# Shaping a minibinder for an arsenate reductase

How can a small protein cover a greasy patch while satisfying the acidic side chains around it? Hydrophobic groups favor burial, but carboxylates pay a price for leaving water unless they find polar partners. This mostly helical site on arsenate reductase (glutaredoxin), from the FCB group of bacteria, presents both.

Target sequence: MIKIYHNSRCGKSRECLAFLEDSGKEFEVIKYLENVPTLNELKSIIEKLNIKPIELVRQKEKIWIENFKNKTMSEDEIIQAMISSPILIERPIIVNGNKAVIARPLENALTIL

Starting binder sequence: GLLMVIELTKKEVKKLRKLYRKIAKKYKGYPGNKAYDDSAYANIDGTIYFVVIRDKKLFIYVN

Modelled complex:
């Protein structure tokens, strides 16, 4: 089952949702700002993305700059920051089985359908 | 997957972007396909064709 971690206020996320709709694939929408990932869920997503946790952070967000920028943080602390402030999570994320991508740019979605 | 990458001149990038904007306007609201400034896709009988302009290259995907 394909999952999209979606924020309807984000243009790239809306483009990705429309692409999945146009693809004819079955998928589930996770509104991660309303249904925040658990710690284990986010760790699993990061593992499937094959990135460092910091690469998933929207580092230009005011919450990040004011509270976390220029601090030495462990990977677990970075993940906890995203759980506590889910606006920090980069979007959209597509998960399909063992694979995940950040669909920025949109064509990244093609790698895991 | 990625089928082809084609090098583009600066003039070709401008022409393709103008073409994509015209296509996006013409086909706005048609199901199964979309066009943007730098990209377009179509689902034709279950096969997805996706083209992207990036860094003076045309990327062509088939899935």
């Amino acid at each position: 089952m394909i999952k999209i971690y979606h924020n309807s206020r984000c243009g790239k996320s809306r483009e990705c949702l429309a692409f999945l709709e146009d693809s004819g694939k079955e998928f589930e929408v996770i509104k991660y700002l309303e249904n925040v990932p658990t710690l284990n869920e986010l760790k699993s997503i990061i593992e499937k993305l094959n990135i460092k946790p910091i690469e998933l952070v929207r580092q230009k967000e005011k919450i990040w700059i004011e509270n976390f920028k220029n601090k030495t943080m462990s990977e677990d602390e970075i993940i906890q920051a995203m759980i506590s402030s889910p606006i920090l999570i980069e979007r959209p994320i597509i998960v399909n089985g063992n694979k995940a991508v950040i669909a920025r740019p949109l064509e990244n979605a093609l790698t895991i359908l | 997957g990625l089928l082809m990458v084609i090098e583009l001149t600066k003039k070709e990038v401008k022409k393709l972007r103008k073409l994509y904007r015209k296509i996006a306007k013409k086909y706005k609201g048609y199901p199964g396909n979309k066009a943007y400034d730098d990209s377009a896709y179509a689902n034709i009988d279950g096969t997805i064709y996706f083209v992207v302009i990036r860094d003076k290259k045309l990327f062509i995907y088939v899935n």

The target's F19, L106, L110 and L113 supply the hydrophobic surface, and E15, D22 and E107 the acids. The 63-residue binder meets them mainly with its strands. Each step mutates the template, meaning the best design so far, and is compared with it. All structures and outcomes here come from computation, and none has been checked in the laboratory.

## The binder's strands and a neighboring loop

Problem: What does P31→K, in a binder loop, do?

Solution: It is predicted to boost binding, and K31 enters the template. Proline only grazes the target's D22, while lysine grazes both E21 and D22. A positive charge near these acids may help, although no salt bridge appears.

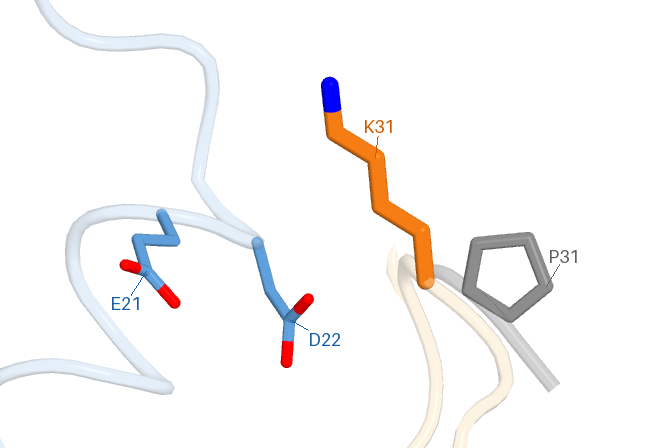
P31→K near the target's E21 and D22, with the old side chain gray, the new one orange and target residues blue. The close-ups each come from a single predicted structure, whose polar contacts are dashed; the text follows the consensus of the predictions, so the two can differ.

Problem: How does K34→H/F50→I, on strands 2 and 4, fare?

Solution: Predicted binding diminishes sharply, so the template stands. There, K34 forms a salt bridge with the target's D22, and F50 rests against its F19, L106, E107 and L110. The variant cannot be placed reliably on the target. Losing the charge, the broad ring or both could be responsible.

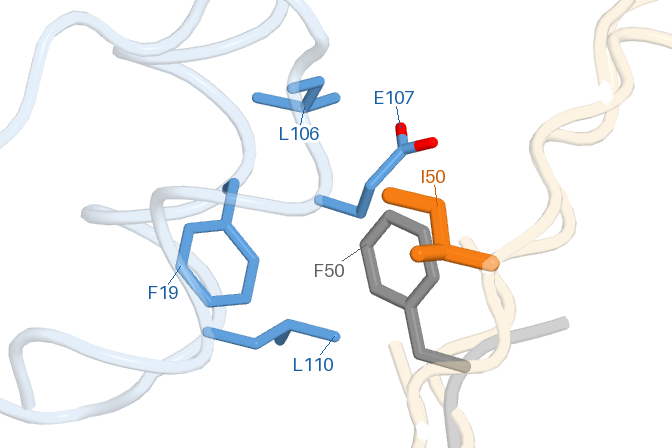
F50→I with the target's F19, L106, E107 and L110.

Problem: What if strands 3 and 4 trade aromatics, in Y41→F/F50→Y?

Solution: The exchange is predicted to diminish binding greatly and is dropped. It removes the hydroxyl through which Y41 hydrogen-bonds to the target's D22, and adds one where F50 meets a largely nonpolar surface. Either could be costly, but no dependable arrangement emerges to show the new contacts.

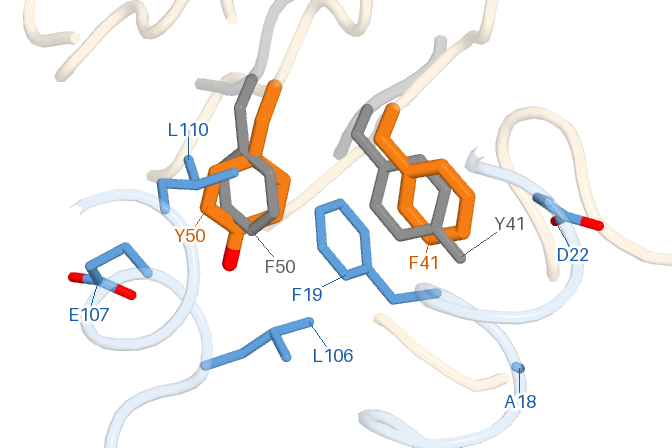
Y41→F/F50→Y with the target's A18, F19, D22, L106, E107 and L110.

Problem: What follows from V62→K on strand 5?

Solution: Binding is expected to diminish, and valine stays. Neither residue holds a steady contact with the target. Elsewhere, the binder's Y41 loses a hydrogen bond to the backbone of target F19, while R54 gains contact with target P105. Any effect seems indirect.

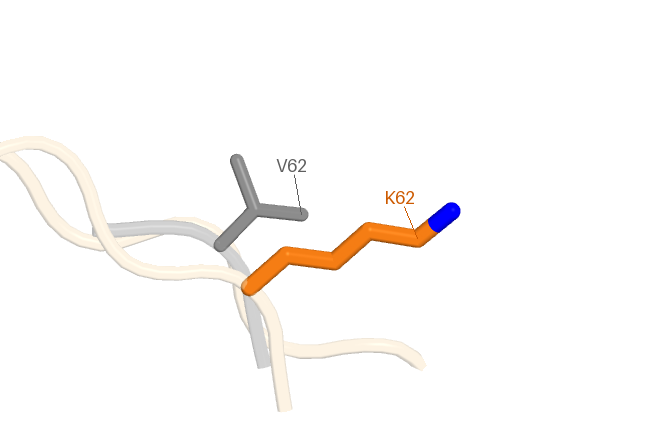
V62→K, with no target residue close enough to draw.

Problem: How does V52→L on strand 4 compare?

Solution: It is predicted to diminish binding severely, leaving the template as it is. Valine lies against the target's E107, whereas the leucine variant has no trustworthy placement. A longer, purely nonpolar side chain may fit poorly beside that acid.

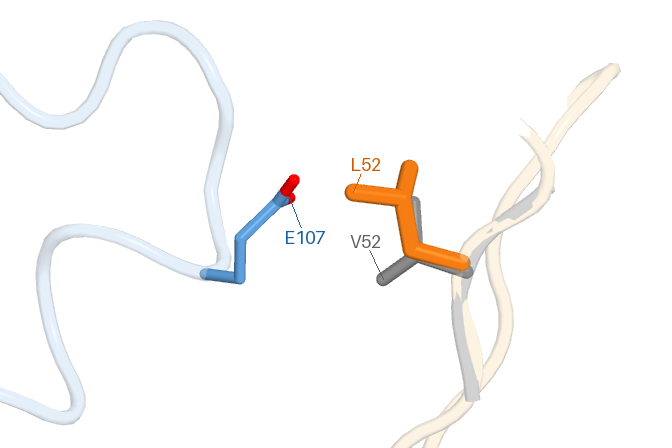
V52→L, laid onto the earlier design's pose, beside the target's E107.

Problem: What comes of Y36→S/S39→Y/V52→N, spanning a loop and strands 3 and 4?

Solution: Together they are predicted to boost binding, and all three join the template. Contact with the target's E15 passes from Y36 to Y39, which also reaches target L106. N52 keeps valine's contact with target E107 and adds a hydrogen bond, as suits an amide beside a carboxylate.

Elsewhere, the binder's L3 gains the target's L110 and T111, and I48 gains L110. In exchange, R54 loses its salt bridge with target E107, Y61 its packing there, and Y41 its hydrogen bond to the backbone of target F19. No single mutation can take the credit.

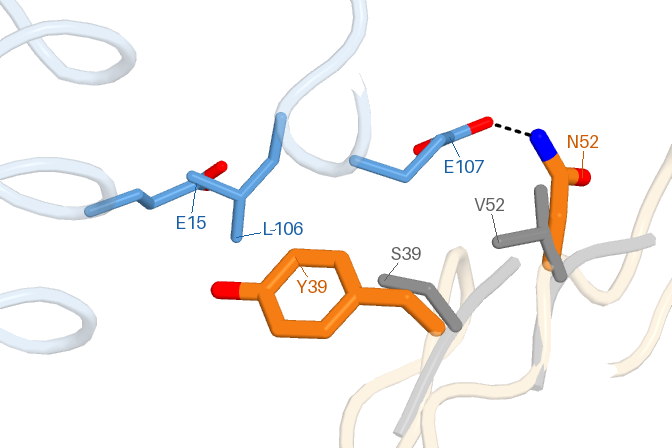
S39→Y/V52→N with the target's E15, L106 and E107.

## Around the target's F19 and D22

Problem: Where does G32→Q/F50→S, in a loop and strand 4, lead?

Solution: Computed binding diminishes steeply, and the pair is discarded. G32 merely brushes the target's D22, but F50 spans its F19, L106, E107 and L110. The variant's position is uncertain. Small, polar serine probably cannot replace the ring, though glutamine may share the blame.

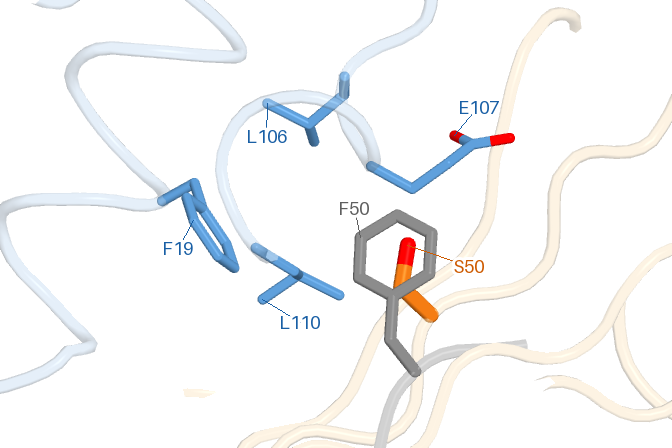
F50→S with the target's F19, L106, E107 and L110.

Problem: What happens with I48→L on strand 4?

Solution: Predicted binding holds about level, so I48 remains. Leucine keeps contact with the target's S23 and L110 but gives up F19. This position appears to accept either branching pattern.

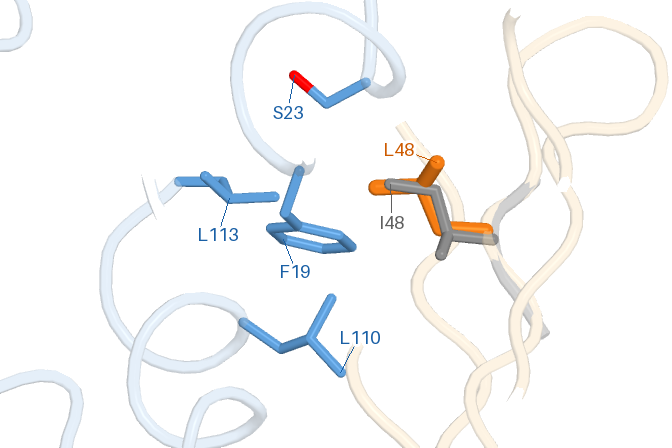
I48→L with the target's F19, S23, L110 and L113.

Problem: How does K31→L/Y41→K, in a loop and strand 3, turn out?

Solution: It is predicted to diminish binding strongly and is set aside. Residue 31 still only skims the target's D22. K41 touches target F19 and replaces tyrosine's hydrogen bond to D22 with a salt bridge, but no longer packs against that acid. The binder's F50 also loses target F19, and N43 its hydrogen bond to the backbone of target S23. A new charge pair apparently cannot offset these changes.

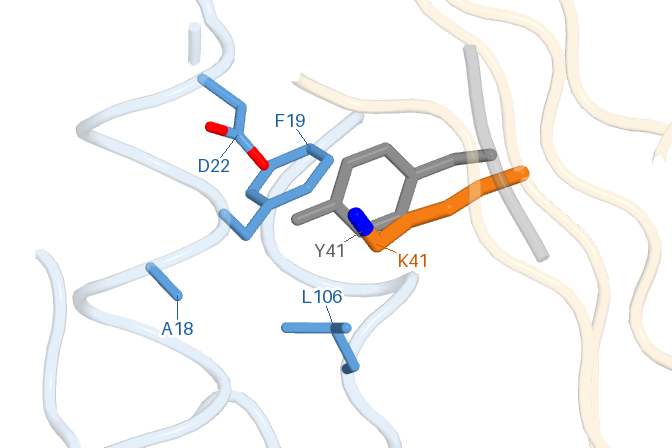
Y41→K with the target's A18, F19, D22 and L106.

Problem: What is the effect of N33→V/V51→I on strands 2 and 4?

Solution: A boost in binding is predicted, and both pass into the template. Neither position touches the target steadily, before or after, so contacts do not explain the gain. Valine and isoleucine favor strands and might steady the binder's sheet.

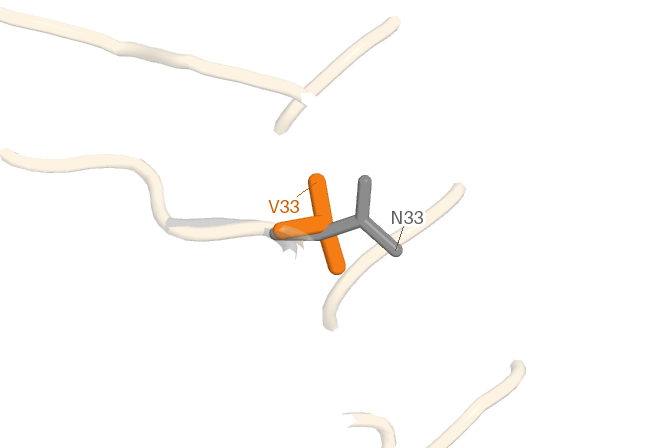
N33→V, with no target residue near enough to show.

Problem: What about Y41→F/N43→S/F59→Q, on strands 3 and 5?

Solution: Modelled binding is greatly diminished, and none is kept. F41 lies against the target's A18, F19, D22 and L106 but loses the hydrogen bond to D22. S43 preserves asparagine's bonds to the backbone of target D22 and S23, while Q59 retains target L110 and loses E107.

The binder's S36 and Y39 gain hydrogen bonds to target acids, but its L3, I48 and N52 each lose some packing. The missing tyrosine hydroxyl is a plausible cause, although this step does not isolate it.

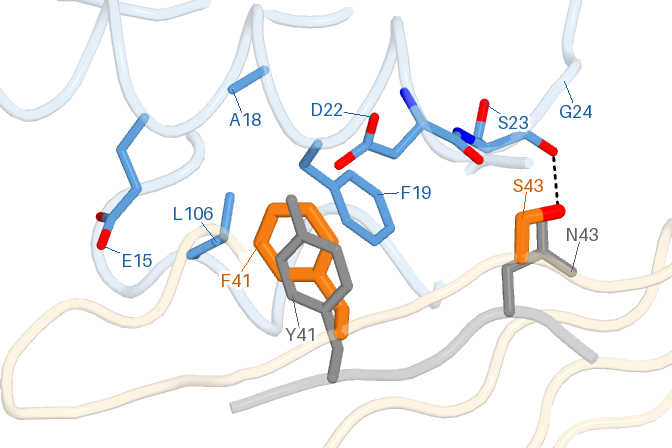
Y41→F/N43→S with the target's E15, A18, F19, D22, S23, G24 and L106.

## Around the target's E107 and L110

Problem: How does L3→A/N43→Y/Y61→R, on strands 1, 3 and 5, perform?

Solution: The trio is predicted to diminish binding by a wide margin, so the template stays. Alanine loses leucine's hold on the target's L110 and T111. Y43 hydrogen-bonds to the target backbone at F19 instead of D22 and S23, and R61 trades target K25 for L110 while keeping L113.

The binder's I48 loses target F19 and S23, perhaps crowded out by the new ring. Its N63 loses a hydrogen bond to target K25, and its D38 approaches the like-charged target E15.

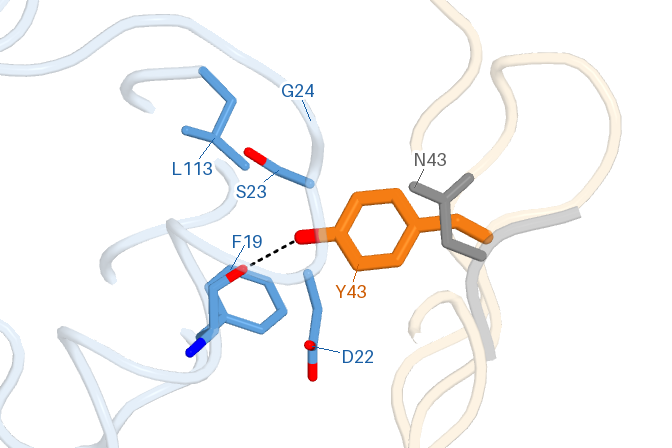
N43→Y with the target's F19, D22, S23, G24 and L113.

Problem: What does K22→I/I48→L/R54→K, in helix 1, strand 4 and a loop, bring?

Solution: Little change in binding is predicted, and the template is retained. L48 again keeps the target's S23 and L110 without F19. Binder positions 22 and 54 have no lasting target contact in either form, which may explain their tolerance.

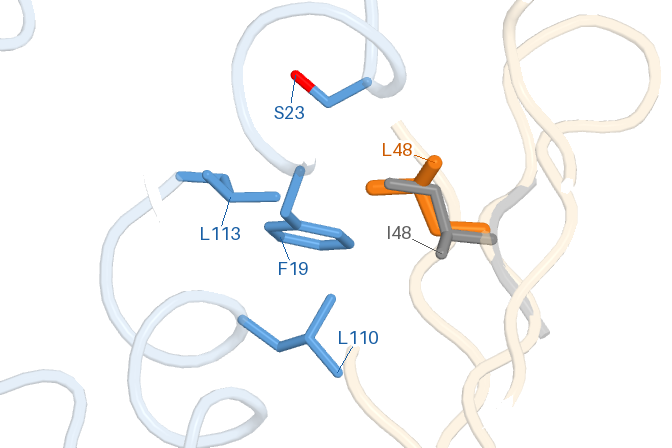
I48→L beside the target's F19, S23, L110 and L113.

Problem: And L19→I/D55→K/V62→K, in the binder's helix 1, a loop and strand 5?

Solution: Expected binding stays much the same, so none is adopted. K55 removes a negative charge near the target's E107 but only brushes P105 and E107. Binder positions 19 and 62 make no steady contact. Since V62→K alone fares worse on an earlier template, opposing effects might cancel here.

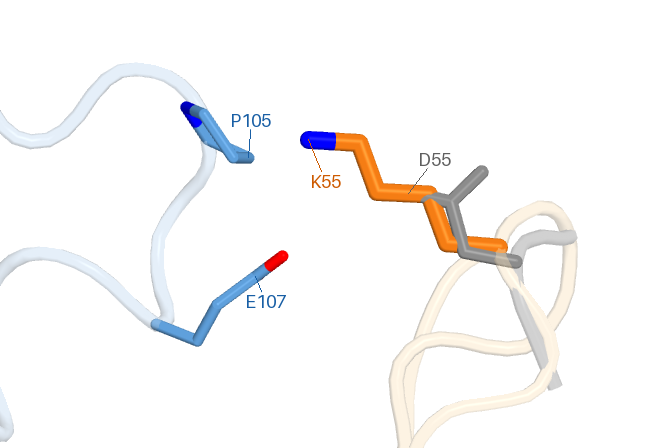
D55→K with the target's P105 and E107.

## The rim of the interface and beyond

Problem: What results from Y39→W on strand 3?

Solution: It is predicted to leave binding essentially unchanged, and tyrosine stays. Tryptophan covers the same target residues, E15 and L106, and adds a hydrogen bond to E15, while the binder's K34 gains target A18. The new bond may simply replace one with water.

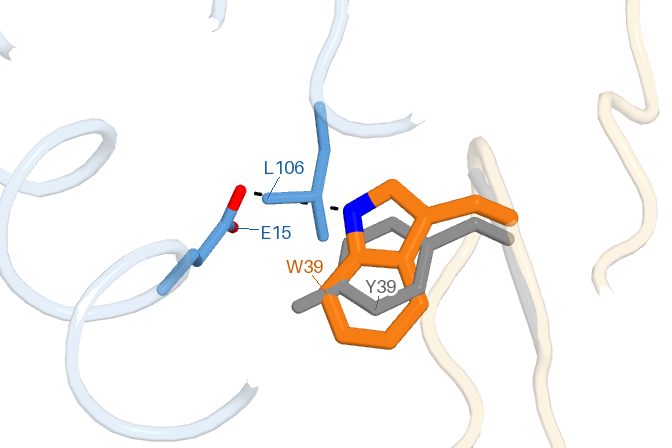
Y39→W with the target's E15 and L106.

Problem: How does the design respond to L3→M/G32→Y, in strand 1 and a loop?

Solution: Diminished binding is predicted, so neither is carried forward. Methionine keeps the target's L110 and T111, and Y32 settles against its D22, but the binder's Y61 loses target K25. That loss, methionine's flexibility or strain from replacing a loop glycine could each contribute.

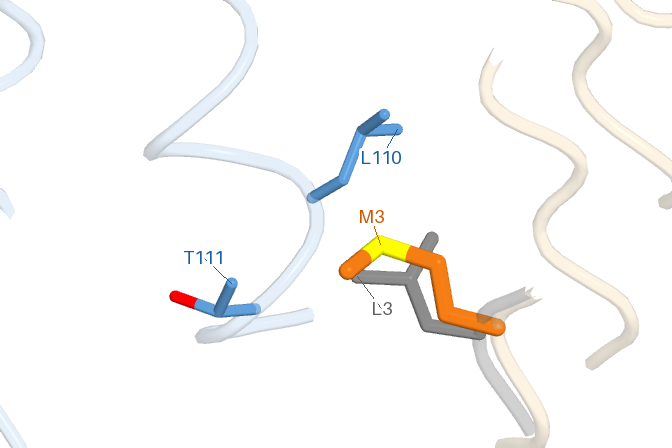
L3→M with the target's L110 and T111.

Problem: What does L2→K/K34→Y/I48→L, on strands 1, 2 and 4, do?

Solution: It is predicted to diminish binding, and the template stands. Binder position 2 makes no steady contact, position 34 goes from grazing the target's A18 and D22 to grazing E15 and D22, and L48 loses target F19. Because I48→L alone is about neutral, suspicion falls on the other two, perhaps on removing a positive charge near acids.

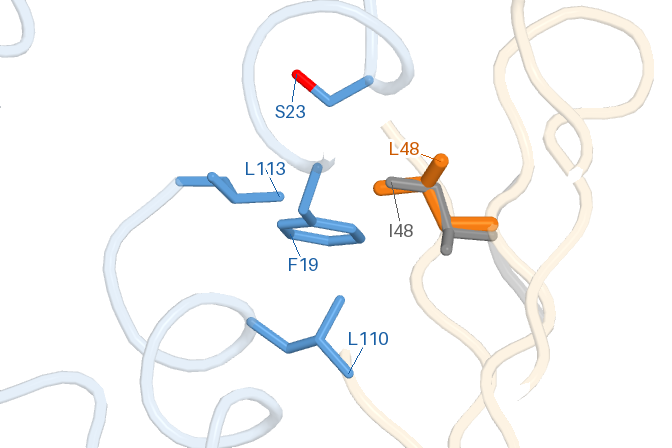
I48→L among the target's F19, S23, L110 and L113.

Problem: Where does E7→T on strand 1 leave the design?

Solution: Predicted binding is about the same, and E7 is kept. Neither side chain engages the target steadily, consistent with a position outside the interface.

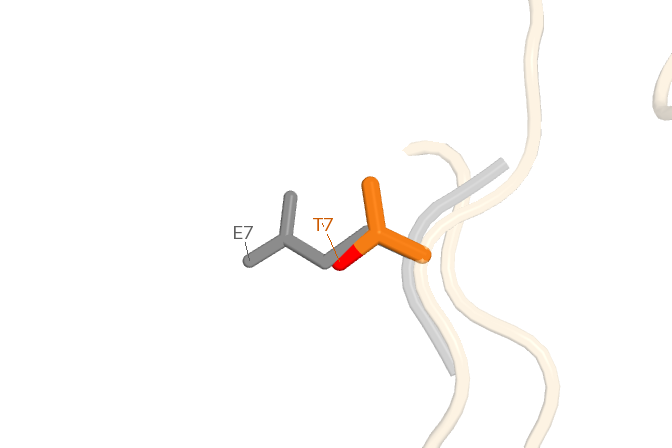
E7→T, with no target residue within drawing range.

## The whole interface

The best design carries P31→K/N33→V/Y36→S/S39→Y/V51→I/V52→N. Together these mutations are predicted to boost binding greatly over the start, and the interface is modelled with confidence.

Final sequence: GLLMVIELTKKEVKKLRKLYRKIAKKYKGYKGVKASDDYAYANIDGTIYFINIRDKKLFIYVN

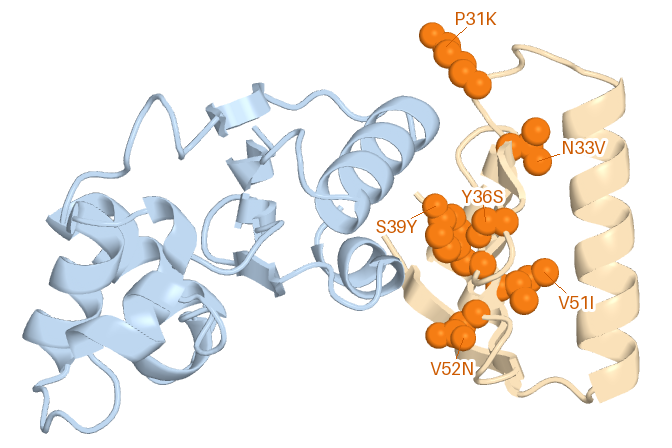
The final complex, with the target pale blue, the binder pale orange and side chains that differ from the start as orange spheres.

The predictions favor a sheet with a hydrophobic center and polar partners around it. The binder's F50 covers the target's F19, L106 and L110, supported by L3, F59 and isoleucine or leucine at 48. Tyrosine at 41 offers a ring to target F19 and a hydroxyl to D22, while tyrosine or tryptophan at 39 covers target E15 and L106. The binder's N52 hydrogen-bonds to target E107, N43 to the target backbone at D22 and S23, and Y61 and N63 to target L113 and K25 respectively. Lysine at 31 is favored near the acids, as is the V33 and I51 pair away from direct contact.

The predictions argue against leucine at binder position 52 and against V62→K on its own. Every variant that replaces F50 or Y41 also fares far worse, though always alongside other mutations, so both rings are best kept even when a substitute offers a salt bridge or broader packing.